The starting design is a 122-residue nanobody that has no confidently predicted position on its target, the UPF0157 protein SCO7215 from Streptomyces coelicolor. All structures and binding outcomes here are computer predictions, not measurements.

Target sequence: MTNSSGRRRPDVTTVEIIGGPEALEIGLSDYDARWAETYLRHRRRILDALGADVDVEHIGSTSVPGLAAKPIVDIVVAVADITSEEDYLDALLAAGYELRVREPGHRLVRTPGRDVHVHVYERGAAAVHEYLLFRDHLRADADDRALYENVKRALFEQPWNDMNDYSDAKSDVILAIKSRAGAARR

Starting nanobody: QVQLVESGGALVQPGGSLRLSCAASGFTLRDASMRWYRQAPGKEREWVATISRNGGLTAYEDSVKGRFTISRDDARNTVYLQMNSLKPEDTAVYYCAKPSPFDPWGLTPSSWGQGTQVTVSS

In silico complex, binder last:
Amino acid sequence: MTNSSGRRRPDVTTVEIIGGPEALEIGLSDYDARWAETYLRHRRRILDALGADVDVEHIGSTSVPGLAAKPIVDIVVAVADITSEEDYLDALLAAGYELRVREPGHRLVRTPGRDVHVHVYERGAAAVHEYLLFRDHLRADADDRALYENVKRALFEQPWNDMNDYSDAKSDVILAIKSRAGAARR
Amino acid sequence: QVQLVESGGALVQPGGSLRLSCAASGFTLRDASMRWYRQAPGKEREWVATISRNGGLTAYEDSVKGRFTISRDDARNTVYLQMNSLKPEDTAVYYCAKPSPFDPWGLTPSSWGQGTQVTVSS
Repeated sequence: MTNSSGRRRPDVTTVEIIGGPEALEIGLSDYDARWAETYLRHRRRILDALGADVDVEHIGSTSVPGLAAKPIVDIVVAVADITSEEDYLDALLAAGYELRVREPGHRLVRTPGRDVHVHVYERGAAAVHEYLLFRDHLRADADDRALYENVKRALFEQPWNDMNDYSDAKSDVILAIKSRAGAARR
Repeated sequence: QVQLVESGGALVQPGGSLRLSCAASGFTLRDASMRWYRQAPGKEREWVATISRNGGLTAYEDSVKGRFTISRDDARNTVYLQMNSLKPEDTAVYYCAKPSPFDPWGLTPSSWGQGTQVTVSS
């Protein structure tokens, strides 16, 4: 019998999306300082639910002052063991979140209003490092922040028929910025 | 179930060429953008190239621009990476990857292949 310190189980092997696909109906907003306040309220809620043995960070475009974003506050929570859902999931659900995604290495819970997304990863996961590196770079580099925003605004001004290229164009810019962020650290 | 299987990795001399293939199953490739990543020993996995779902847009990491070409054959559900003018710095395990729509930055793919080893040495 495995004790709690040795509790290890296989993670899920497939992606489960609770509620299925959803239409994207949220547009781009100018930076709103209330996003940081929303993050702080949800940070307190998450820490109250899970205790101090988790890391909680504001991520995504709303975590970068001065950057236009879809008004969805993204939060990352790093836990000791992603496969031990009993340590975090019921507590987050009781705190008012609902499960949206279960996939290898990652759970997504969100508010019923869908304006706050909480990404649960294992502490030390590469994704957590990449999210923080990218955030910190955009906070510090005004040129790349402006480049990223200008691409997003231009894409939101295009006709809906061009949405097939929206994600790819944004990914191109994001990946180029990430490459520069990695080079700047070395 | 999404599966990505890379092949074509080999040992080559500097200046040589290789073509990597990524066979996709469990989804319609035409509906997805696709990426190549690589991981050198002791380093983090890094992005190499991206191709949009219709093939109309490609992008490359600065160190491979002009040497590597990503392409797709949607009828065969296959993505390719043509690598020319290979350098010892290109030695890595190369991974094909499918992006996640739930990633807040679009940085972390939802699906990865097993990787294929490319070794460039004299």

Residues are numbered sequentially along each chain, not by an antibody scheme. Each mutant is built from, and compared with, the best design so far, called the parent.

## Mutant 1: R53Y+T108E

The binder's R53, in CDR2, and T108, in CDR3, have no reliable contacts to start from. What does R53Y+T108E do to affinity?

Prediction: Affinity decreases slightly. The nanobody still finds no settled position, so contacts cannot explain the dip.

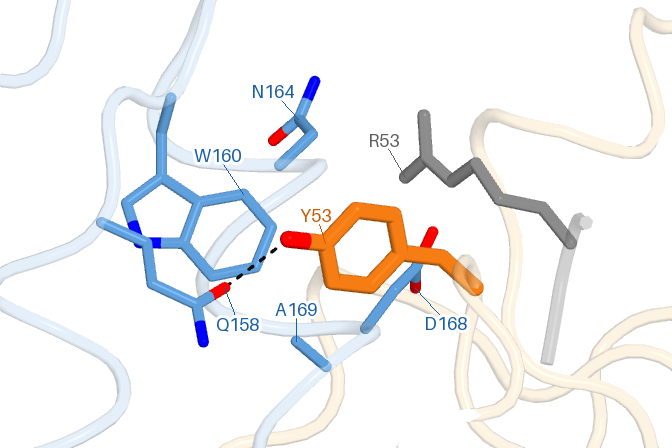
R53Y, with the old side chain in gray, the new one in orange, and target residues including W160, N164 and D168 in blue. The close-ups each come from a single predicted structure, whose polar contacts are dashed; the discussion ignores those that don't recur across predictions.

## Mutant 2: F102N+W105Q+L107K

Three hydrophobic CDR3 residues, none with a known partner, turn polar. Does F102N+W105Q+L107K make the binder less sticky?

Prediction: No, it is about equally sticky, and the parent stays. Since neither design docks convincingly, the tie says little about these side chains.

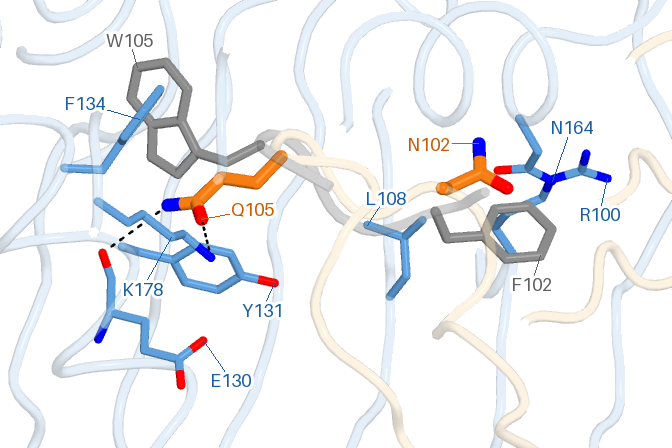
W105Q and F102N, with target residues including Y131, F134 and N164.

## Mutant 3: S100K+P104Y

The binder's S100 and P104 also lie in the unplaced CDR3. In which direction does S100K+P104Y push binding?

Prediction: Sharply upward, making this the new parent. A defined pose appears: K100 forms a salt bridge with target E103 and a hydrogen bond to target Y121, while Y104 rests against target M163 and S167. Either the charge pairing or the added aromatic surface could be anchoring the loop.

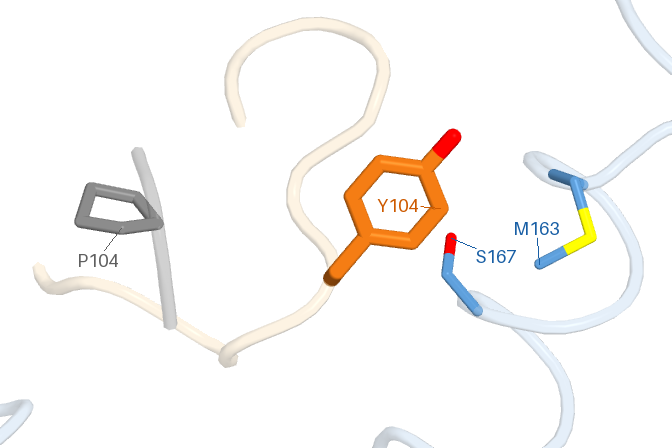
P104Y beside target M163 and S167, with the old binder laid onto the new pose.

## Mutant 4: F102Y

The binder's F102 sits against target I17 and N164, and its backbone hydrogen-bonds to the latter. Does F102Y give a better, worse or equivalent binder?

Prediction: A far worse binder. One added hydroxyl costs the design its confident pose, perhaps because this arrangement of the loop offers it no room or partner.

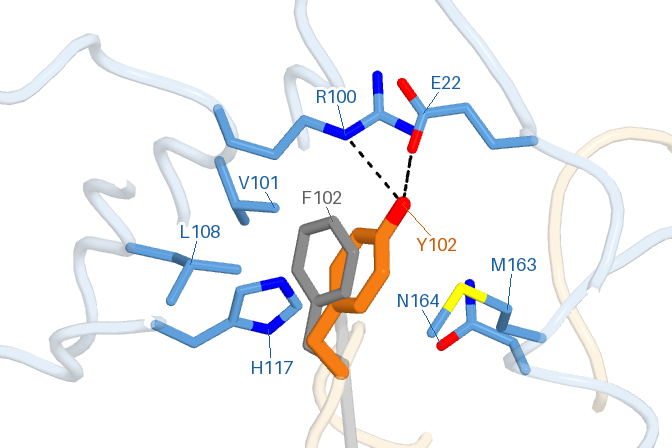
F102Y among target residues including R100, V101 and N164, with the old binder laid onto the new pose.

## Mutant 5: P101M

In CDR3, P101 touches target V15. Does P101M outperform the parent?

Prediction: No, it underperforms. M101 reaches target I17, V101 and E103, but the pose shifts and the binder's R53 loses its salt bridge to target D165. Losses around CDR2 may outweigh the local gain.

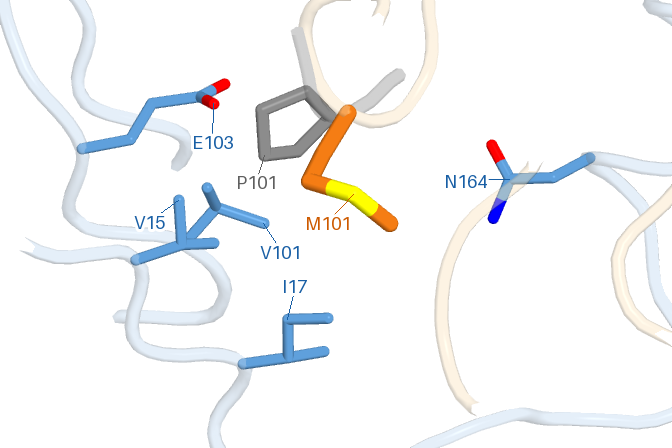
P101M near target V15, I17, V101 and E103, with the old binder laid onto the new pose.

## Mutant 6: R53H+K100Q

The binder's R53 pairs with target D165, and its K100 with target E103 and Y121. How does R53H+K100Q affect affinity?

Prediction: Affinity decreases. H53 hydrogen-bonds to target D162 and D165, and Q100 still touches target E103, but both salt bridges are gone. Removing positive charge from opposite acidic residues is the likely cost, though the edits cannot be judged separately.

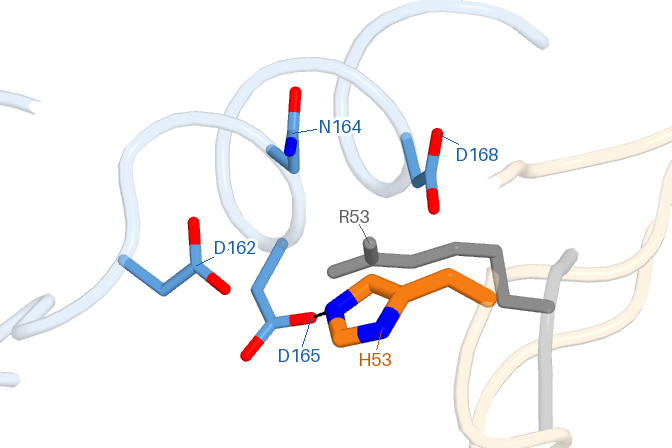
R53H with target D162, N164, D165 and D168.

## Mutant 7: R53Y+W105Y

While R53 bridges to target D165, the binder's W105 lies against target G60, D74, Y131 and F134. Is R53Y+W105Y less sticky?

Prediction: Yes, less sticky. Y53 has a hydrogen bond in place of the salt bridge, and Y105 keeps the same neighbors, now hydrogen-bonding to target D74. The lost charge, the smaller ring or both may be responsible.

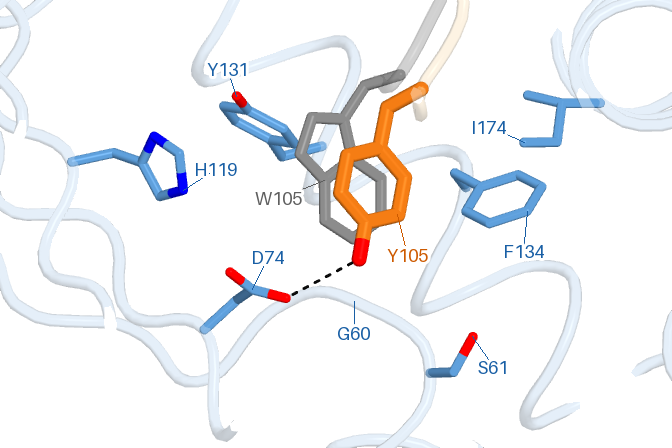
W105Y among target residues including G60, D74, Y131 and F134.

## Mutant 8: S52R+P101E

S52, in CDR2, has no lasting contact, and P101 touches target V15. Which way does S52R+P101E move binding?

Prediction: Upward, and both edits carry forward. In a shifted pose, R52 lies along target D168 and A169 and forms a salt bridge with target D172. E101 keeps target V15 and adds a backbone hydrogen bond to target E103, although the binder's K100 loses its salt bridge. Arginine plausibly suits the acidic helix, but either edit could drive the gain.

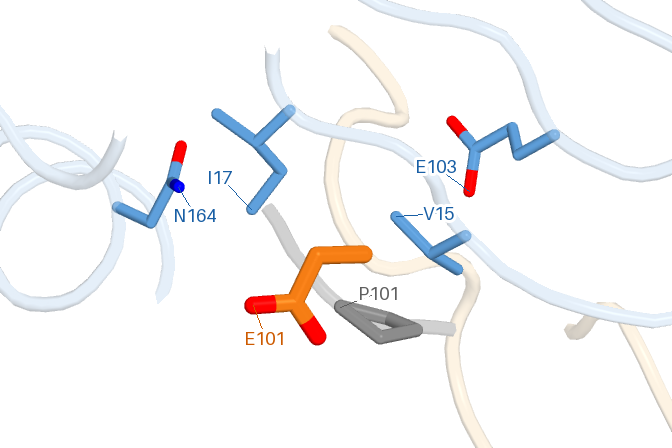
P101E with target V15, I17, E103 and N164.

## Mutant 9: R52Y+E101H+F102H

The parent's R52 pairs with target D172, E101 touches target V15, and F102 meets target I17, V101 and N164. Is R52Y+E101H+F102H better, worse or equivalent?

Prediction: Far worse, with no dependable pose left. Giving up a salt bridge and a hydrophobic ring together may remove too much support.

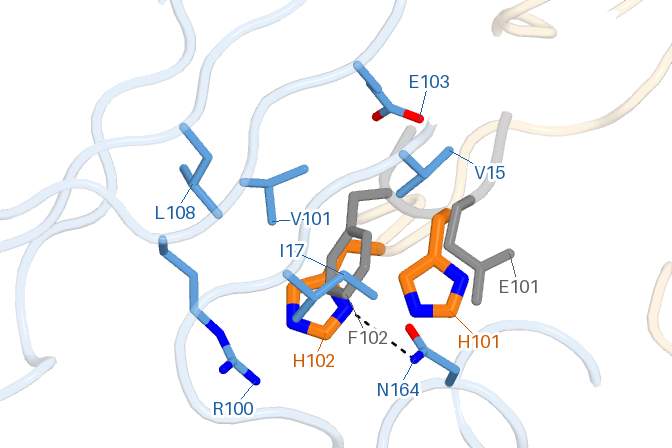
F102H and E101H, with target residues including V15, I17 and V101.

## Mutant 10: F102Y+Y104P+T108I

Along CDR3, F102 meets target I17, V101 and N164; Y104 now lies against target G60, D74 and Y131; and T108 touches target A127. Does F102Y+Y104P+T108I beat the parent?

Prediction: No, it is on par, and the parent stays. Y102 hydrogen-bonds to target R100, P104 fits against target D74, H119 and Y131, and I108 adds target E130. The loss of the binder's R53 salt bridges may offset these gains. Unlike in mutant 4, Y102 is tolerated, which suggests that its surroundings matter.

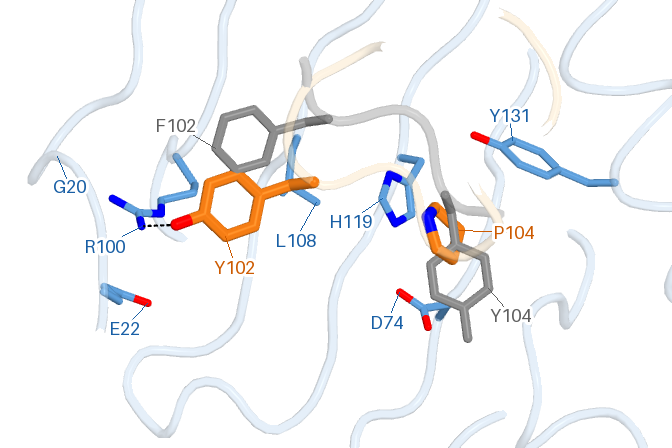
F102Y and Y104P, with target residues including D74, R100, H119 and Y131.

## Mutant 11: R53K+F102Y+Y104P

The binder's F102 and Y104 start from those same contacts, while R53 bridges to target D162 and D165. What is the effect of R53K+F102Y+Y104P on affinity?

Prediction: Affinity increases slightly, giving a new parent. K53 keeps both salt bridges, Y102 hydrogen-bonds to target R100 and D162, and P104 again meets target D74, H119 and Y131. Remodeling CDR3 while preserving the charge pairs may be what separates this from mutant 10.

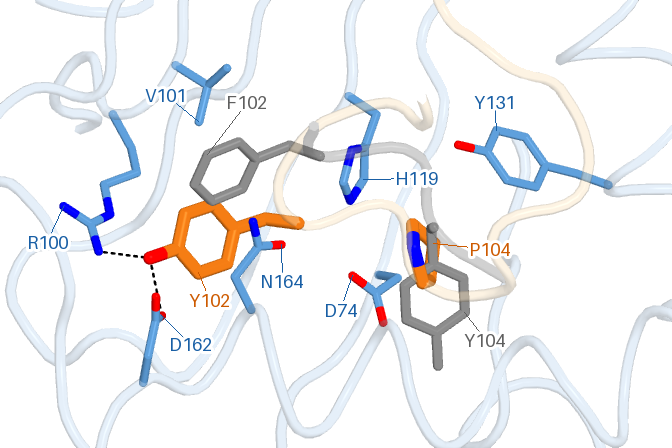
F102Y and Y104P, with target residues including R100, H119, Y131 and D162.

## Mutant 12: R52I+E101K

In this parent, R52 touches target A169, while E101 contacts target V15, I17, V101, E103 and N164. Does R52I+E101K loosen the grip?

Prediction: No, it holds about as well, and the parent stays. I52 leans on target D168, and K101 on target I17 and N164. Neither original charge seems essential, although the edits could be compensating for each other.

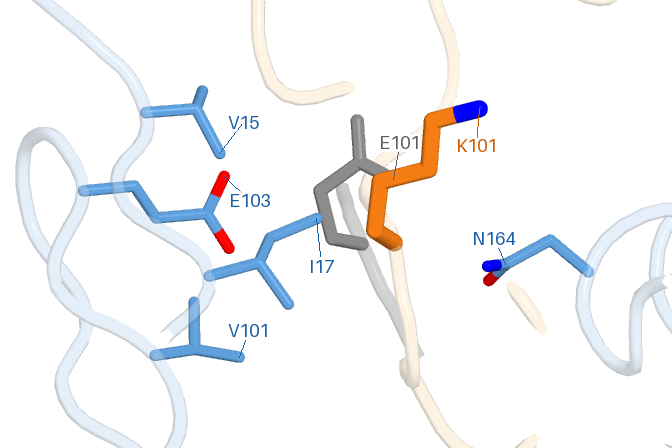
E101K with target V15, I17, V101, E103 and N164.

## Mutant 13: S33H+E101H+L107I

S33, in CDR1, hydrogen-bonds to target D168. In CDR3, E101 sits by target V15 and I17, and L107 against target E130, Y131, F134 and I174. Where does S33H+E101H+L107I send binding?

Prediction: Downward. H33 moves its hydrogen bond to target D165, H101 keeps its neighbors, and I107 trades target Y131 for K178. The binder's Y102 also loses target I17 and its bond to target D162, so several small disturbances may add up.

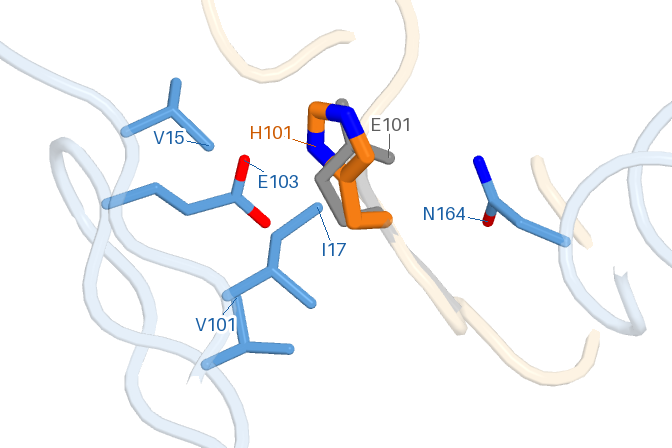
E101H with target V15, I17, V101, E103 and N164.

## Mutant 14: L57A

L57, in CDR2, makes no consistent contact with the target in this parent. Is L57A a better binder, a worse one or equivalent?

Prediction: A better binder, and the new parent. A57 has no regular partner either, and the binder's W105 loses touch with target L138. The contacts do not explain this gain.

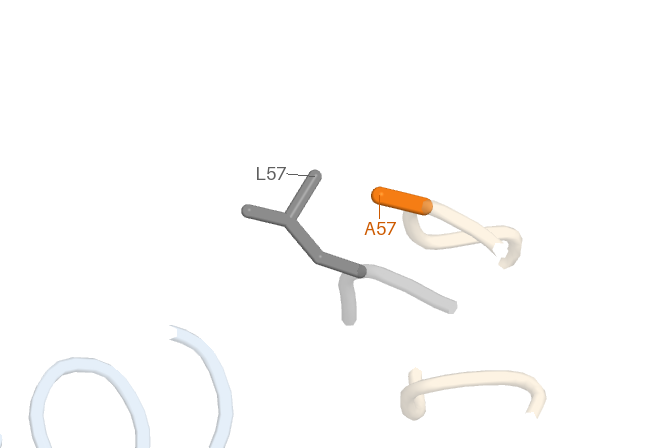
L57A, with no target residue close enough to be drawn.

## Mutant 15: D103L+T108F

The binder's D103 hydrogen-bonds to target Y131, and T108 touches target A127 and E130. Does D103L+T108F outperform the parent?

Prediction: No, it falls far short. L103 only grazes the target and loses the hydrogen bond. F108 reaches target Y131, while the binder's L107 loses target E130 and Y131. The missing polar contact, crowding by the new ring or both could be the cause.

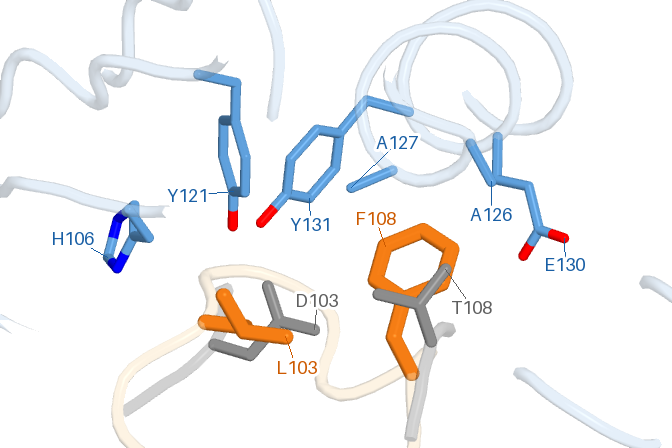
T108F and D103L, with target residues including A127, E130 and Y131.

## What this target wants

The best design is mutant 14, which differs from the start by S52R+R53K+L57A+S100K+P101E+F102Y, with position 104 back at proline. It is predicted to bind far better than the start, and its modeled interface is moderately confident.

Final sequence: QVQLVESGGALVQPGGSLRLSCAASGFTLRDASMRWYRQAPGKEREWVATIRKNGGATAYEDSVKGRFTISRDDARNTVYLQMNSLKPEDTAVYYCAKPKEYDPWGLTPSSWGQGTQVTVSS

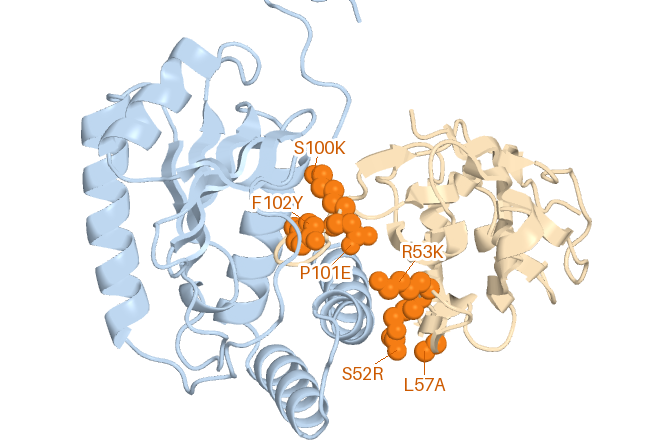
The final complex, with the target in pale blue, the binder in pale orange, and side chains that differ from the start as orange spheres.

The predictions favor a CDR3 gathered around target Y131 and F134. The binder's P104, W105 and L107 supply hydrophobic surface, flanked by a hydrogen-bonding D103 and a small T108. Position 102, beside target I17, favors phenylalanine or tyrosine, though tyrosine is tolerated only in the later designs that also have P104.

In CDR2, the predictions favor positive charge facing the target's acidic stretch from D162 to D172, most consistently lysine or arginine at 53. The binder's R52 pairs with target D172 but looks more replaceable, and alanine beats leucine at 57. Nearby, its S33 hydrogen-bonds to target D168, and framework R35 and W47 cover target L175. The binder's K100 arrives with the first defined pose, though it has no clear contact in the final one.

The predictions disfavor trading the charge at 53 for an aromatic ring, putting bulky hydrophobic residues at both 103 and 108, and the histidine combinations tried around 101. Most of these lessons come from grouped edits, so they are firmer for the combinations than for any single residue.